Q: What surface of the target does the binder cover?

A: A patch of small ribosomal subunit protein eS24 from Nitrososphaerota, where a short helix and neighbouring loops present hydrophobic side chains among charged ones. The binder, a 74-residue minibinder, meets it with helices 1 and 3. All structures and binding changes here are computed by a model, and none is measured.

Q: These are the starting sequences.

Target: MGIKMLEKLSESRNDVIGRSELILVADVDGGTPSRGETIKAVSELLKIDTNRLALVRIKPSFGSSKTLINVRVYDTPEALLIFEPRYRLIRQGLLEPKKEKGRAAS

Binder: DPILRMLERLYEKLYRNVEAAMRDIIRFAREFVGRDGDPDAYENLMRLLALARKNGRLTEAQYRELVRRVKALQ

Co-folded model of the target and the binder:
Amino acid sequence: MGIKMLEKLSESRNDVIGRSELILVADVDGGTPSRGETIKAVSELLKIDTNRLALVRIKPSFGSSKTLINVRVYDTPEALLIFEPRYRLIRQGLLEPKKEKGRAAS
Amino acid sequence: DPILRMLERLYEKLYRNVEAAMRDIIRFAREFVGRDGDPDAYENLMRLLALARKNGRLTEAQYRELVRRVKALQ
């Protein structure tokens, strides 16, 4: 695992939507961690199921082992499904691509 | 994603001014849910209404009226 350390730097809260936006810092070996590695590490750090997490951005620092991570934590999986783009939900394995079923054979 | 930003603002407005938010929800639905609309917008809007009802931001009567109006656009 390329993430050696992961800790929360800041947190801001939107109580109306039921969402927290977190900035985390990771100390990483061997370049930018994959999105899958990152969301797994965040889930383990926060003790929150991935169906309540949205990985918004991984931003490495040039010339540094430090990487900034923007993640959103939703109070419920329902809110995540409403307020996150479908491409992110699909990429995180939280939503199946549905459009292929309706496509006509050519 | 402009549709997602609109959904967030609609939900936030339900907290501030339910009557204005209900009018804005109908306007959103007319633009994005009706004929030639985005089927994902319909699904997300219906989820938003259910969440708003569950969280007490809409009364049952308000929820039923919005659902009726949105479904009529299908």

Do the binder edits L48E and L51H together give the target a stronger partner?

A: No, a far weaker one is predicted. In helix 3, L48 rests against the target's I82, and L51 against A79 and I82. The variant has no reliable placement on the target. Polar groups probably suit this nonpolar patch poorly, though neither edit can be blamed alone.

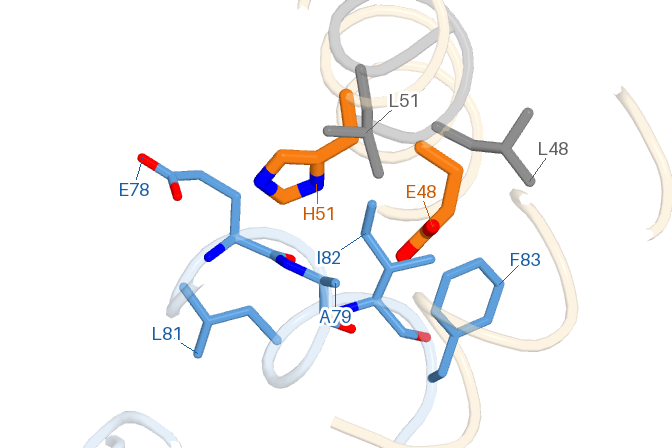
L48E and L51H, laid onto the earlier pose near target A79 and I82, with old side chains gray, new ones orange and target residues blue. Dashes in these pictures mark polar contacts in a single prediction; the text goes by what most predictions agree on, which may be fewer bonds.

Q: Does binding rise after R47S?

A: No, predicted binding falls. The long R47 side chain in helix 3 lies against the target's L81 and I82. Serine keeps only I82, and the binder's L51 also loses A79. Arginine's hydrocarbon stem seems to provide packing that serine is too short to match.

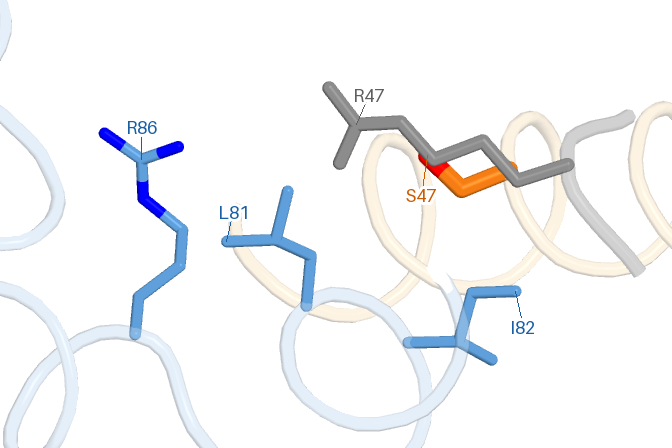
R47S beside target L81, I82 and R86.

Q: My colleague thinks L51V binds more poorly than the running best. Is that so?

A: Yes, by a large predicted margin. Leucine reaches the target's A79 and I82, whereas valine leaves the complex without a dependable pose. Being hydrophobic is apparently not enough here: valine is shorter, and it branches next to the backbone, which helices tolerate less well.

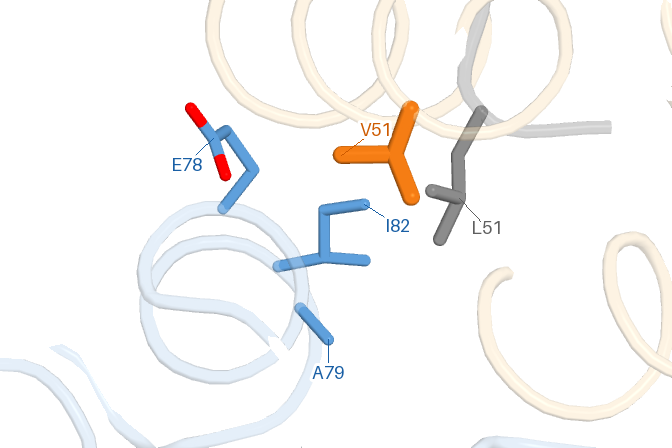
L51V beside target E78, A79 and I82.

Q: Does E8R make a stronger partner?

A: No, a much weaker one in the model. E8, in helix 1, lies against the target's I17 and F83 and forms a salt bridge with R19. With arginine, no convincing arrangement emerges. A likely reason is that attraction to R19 becomes repulsion between two positive charges.

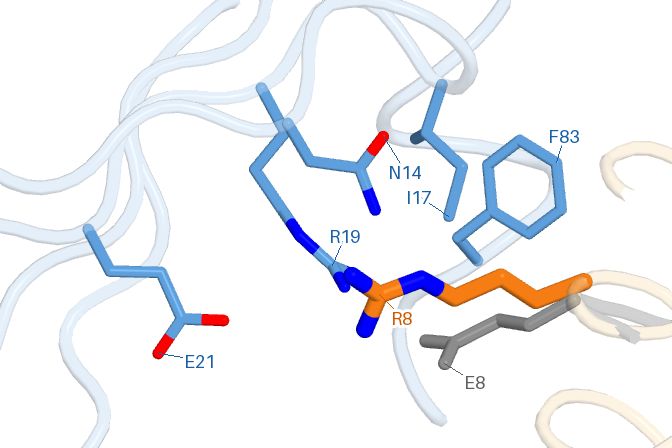
E8R, laid onto the earlier pose near target I17, R19 and F83.

Q: Does binding go up with E43Q?

A: No, computed binding goes down. E43, in helix 3, forms salt bridges with the target's R86 and K98, while glutamine only grazes R86. The two side chains are nearly the same shape, so the negative charge is probably what counts.

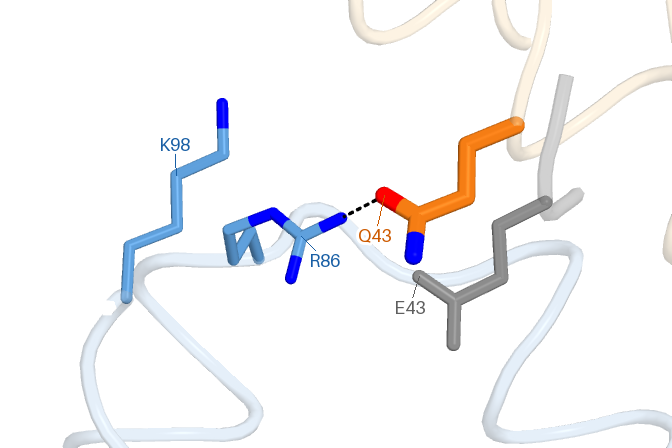
E43Q beside target R86 and K98.

Q: Is R47I a poorer binder than the running best?

A: Yes, it is predicted to be far poorer. Arginine's contacts with the target's L81 and I82 give way to an uncertain pose. Since serine also does worse, this position seems to need a long, flexible side chain, and isoleucine's hydrophobic bulk is no substitute.

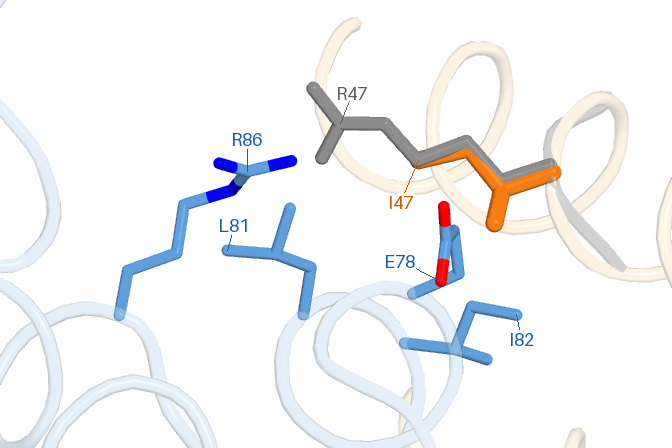
R47I, laid onto the earlier pose near target L81 and I82.

Q: Does the target gain a stronger partner from E43R with N44E?

A: No, the prediction is a far weaker one, with no settled pose. E43R puts a positive charge where glutamate pairs with the target's R86 and K98. N44E adds an acid where asparagine just brushes L81 and I82. The charge reversal is a plausible cause, given E43Q, but the pair cannot be separated.

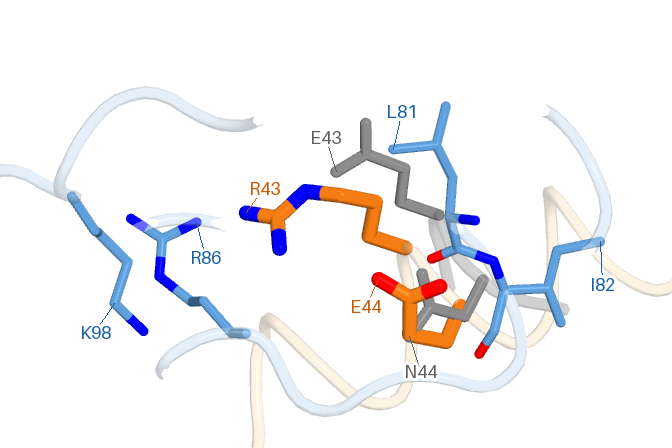
E43R and N44E beside target L81, I82, R86 and K98.

Q: Does binding rise with D40M and L48K?

A: No, modelled binding falls steeply. D40, in helix 3, lies against the target's R86 and forms a salt bridge with it, and L48 covers I82. The variant cannot be placed with confidence. Removing an acid from a basic site and putting a charge against a hydrophobic one could each contribute.

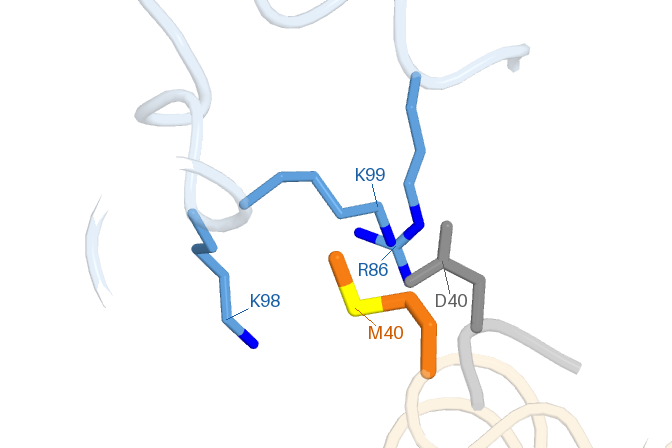
D40M, laid onto the earlier pose near target R86, K98 and K99.

Q: My colleague expects L48M to bind more poorly. Does it?

A: No, it is predicted to bind more strongly, and becomes the running best. Methionine sits against the target's I82 just as leucine does, so the contacts alone do not explain the gain. Its flexible, unbranched chain may fit more closely while staying nonpolar, unlike glutamate or lysine.

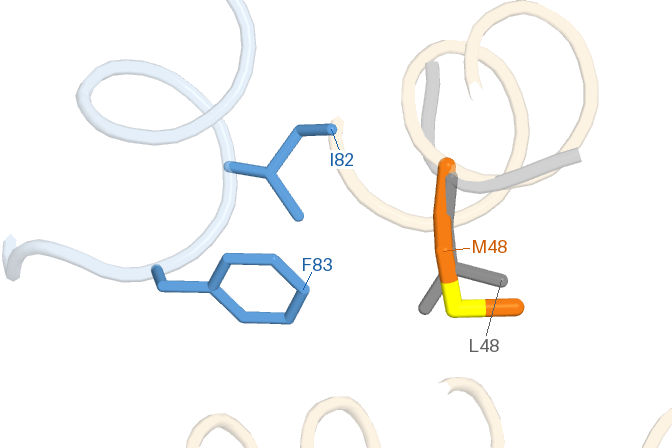
L48M beside target I82 and F83.

Q: With L48M carried forward, do E8R and P39K give a stronger partner?

A: No, a far weaker one is expected, without a trustworthy pose. E8R again removes the acid paired with the target's R19. P39K adds a positive charge in helix 3, where proline only skims the target's K98. E8R does comparable damage alone, so little can be concluded about P39K.

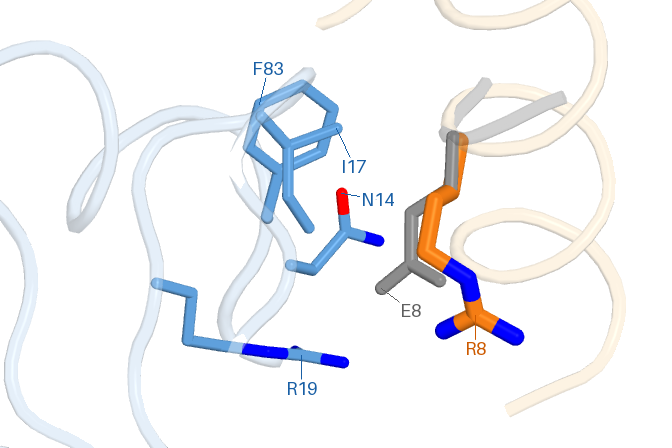
E8R beside target N14, I17, R19 and F83.

Q: Does binding increase after E8D and Y11D?

A: No, it drops sharply in the prediction, and the pose becomes uncertain. E8D keeps the charge but shortens the side chain that reaches the target's R19. Y11D replaces a helix 1 ring lying across the target's V16, I17 and F83 with a small acid. Lost reach, lost hydrophobic cover or both may be responsible.

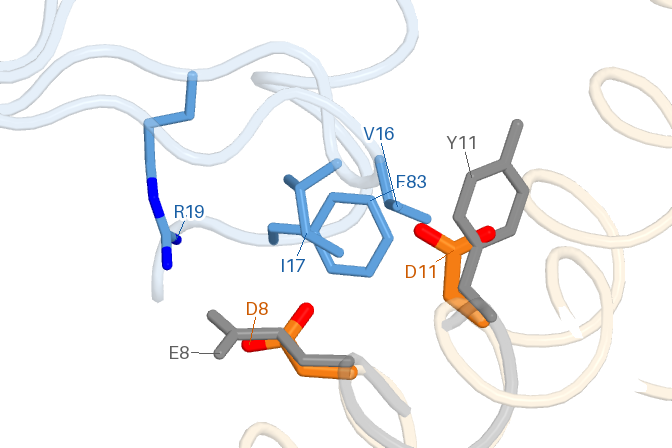
E8D and Y11D, laid onto the earlier pose near target V16, I17, R19 and F83.

Q: Does E12R bind more poorly than the running best?

A: Yes, much more poorly in the model. E12, in helix 1, hydrogen-bonds to the target's N14 and lies against V16 and I17. Arginine retains only V16. Glutamate's length and ability to accept a hydrogen bond seem well matched to this spot.

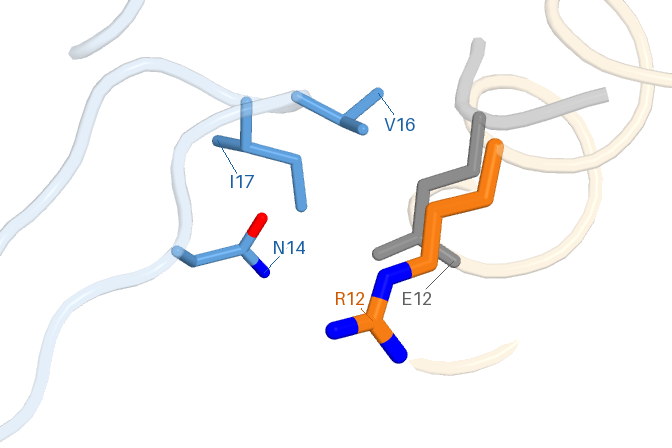
E12R beside target N14, V16 and I17.

Q: Do L4P and D36P give the target a stronger partner?

A: Yes, a stronger one is predicted, and both edits join the running best. In helix 1, P4 touches the target's F83, E84 and P85, as leucine does. Position 36, in a loop, has no lasting target contact before or after. The binder's L7 gains contact with I82, while its K54 loses a salt bridge to E78. Proline can be tolerated near a helix start and can stiffen a loop, but which edit helps is unresolved.

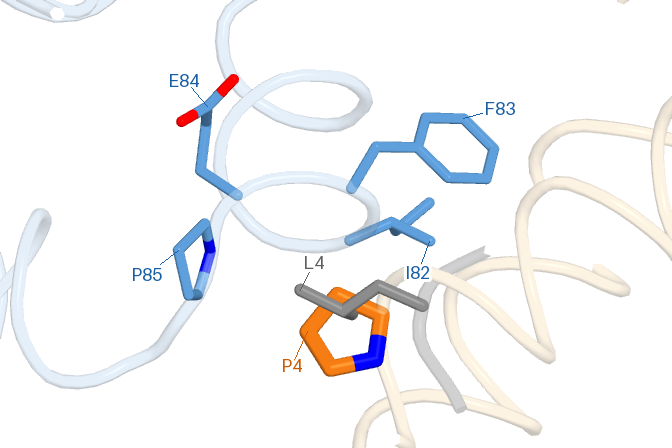
L4P beside target I82, F83, E84 and P85.

Q: Does binding rise after P4R with E12D?

A: No, computed binding falls a long way, and no clear pose remains. P4R puts a long, charged chain where proline nestles against the target's F83, E84 and P85. E12D shortens the acid that reaches N14, V16 and I17. Either could disturb how helix 1 sits.

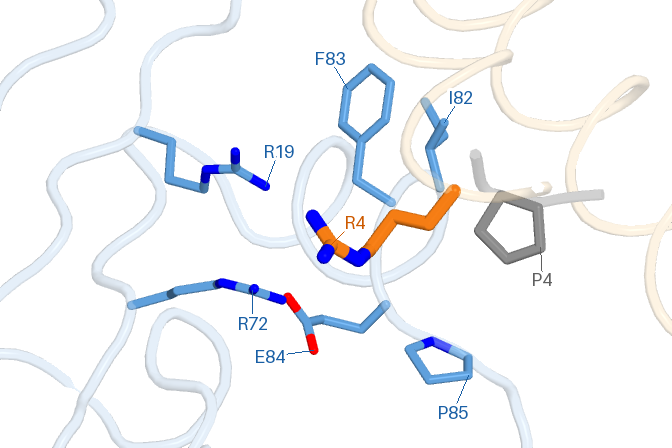
P4R near target R19, F83, E84 and P85.

Q: Is my colleague right that N44R binds more poorly?

A: No, predicted binding is stronger, and the edit is carried forward. Asparagine hardly reaches the target's L81 and I82. Arginine lies against I82 and hydrogen-bonds to the backbone of L81, I82 and E84. Carbonyls are left exposed at the end of a helix, so arginine probably caps this one. The binder's L7 also gains F83 and its R47 picks up L81, although D40 loses its packing against R86 and its salt bridges to R86 and K98.

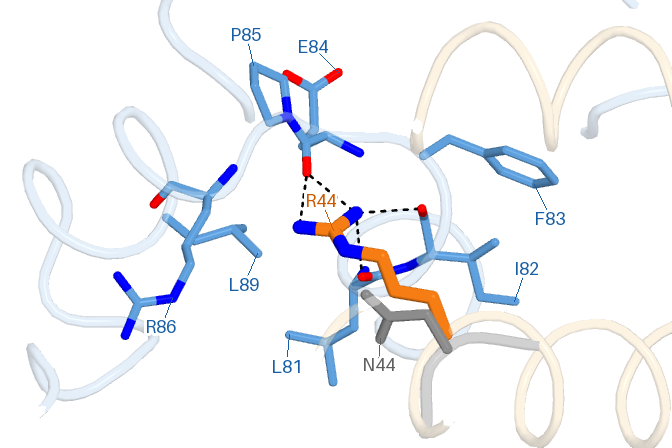
N44R beside target L81, I82, E84 and R86.

Q: Does L7K make a stronger partner than the running best?

A: No, a far weaker one is predicted. L7, in helix 1, now sits against the target's I82 and F83, and with lysine the model finds no secure placement. Burying a charge against those hydrophobic side chains is likely to be costly.

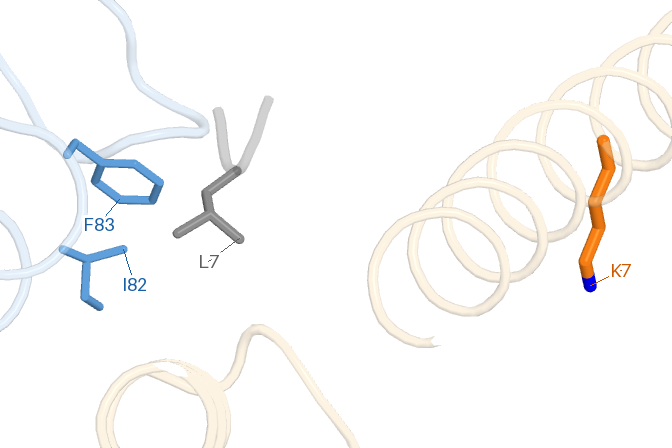
L7K, laid onto the earlier pose near target I82 and F83.

Q: Does binding rise with L7W and D40E?

A: No, modelled binding falls greatly. Tryptophan keeps the target's F83 but loses I82, and the binder's P4 loses F83. Meanwhile E40 forms a salt bridge with the target's R86, which D40 only grazes. The large ring may upset the packing by more than that bridge repays, though neither edit is tested alone.

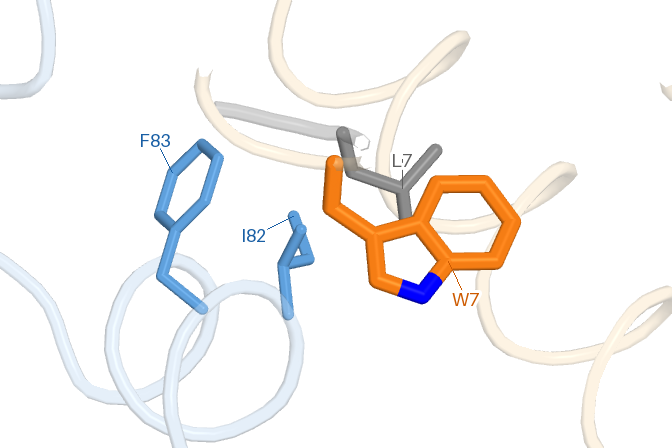
L7W beside target I82 and F83.

Q: Which design is best overall?

A: The one carrying L4P, D36P, N44R and L48M. It is predicted to bind far better than the start, and its interface is modelled with confidence.

Final binder: DPIPRMLERLYEKLYRNVEAAMRDIIRFAREFVGRPGDPDAYERLMRMLALARKNGRLTEAQYRELVRRVKALQ

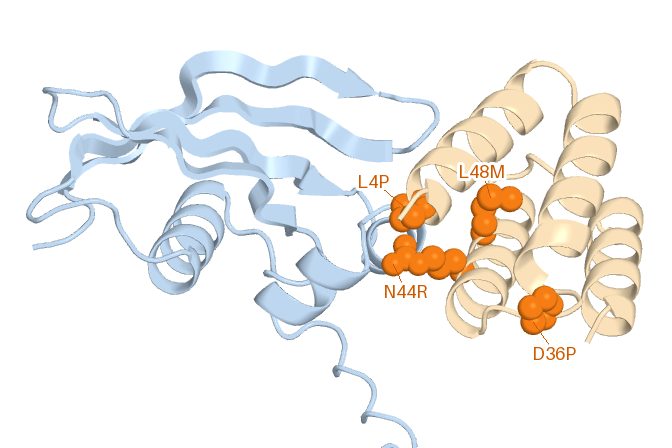
The whole final complex, with the target pale blue, the binder pale orange and side chains that differ from the start as orange spheres.

Q: What does this target want from a binder?

A: The predictions favor close nonpolar packing around the target's A79, I82 and F83, supplied by the binder's L7, M48 and L51. The binder's P4 fits against F83 through P85, while Y11 and Y15 cover V16.

Around that core, they favor glutamate at binder position 8 for the target's R19 and at 12 for N14. They also prefer glutamate to glutamine at 43, although its salt bridges are not among the final design's main contacts. Arginine suits 44, where it reaches the target's backbone, and 47, where it lies along L81 and I82.

They disfavor reversing the charges at 8 and 12, putting a charge at 7, and placing shorter side chains at 47 or 51. Charges at 48, an acid at 11 and tryptophan at 7 also look unfavorable, though that evidence comes only from paired edits.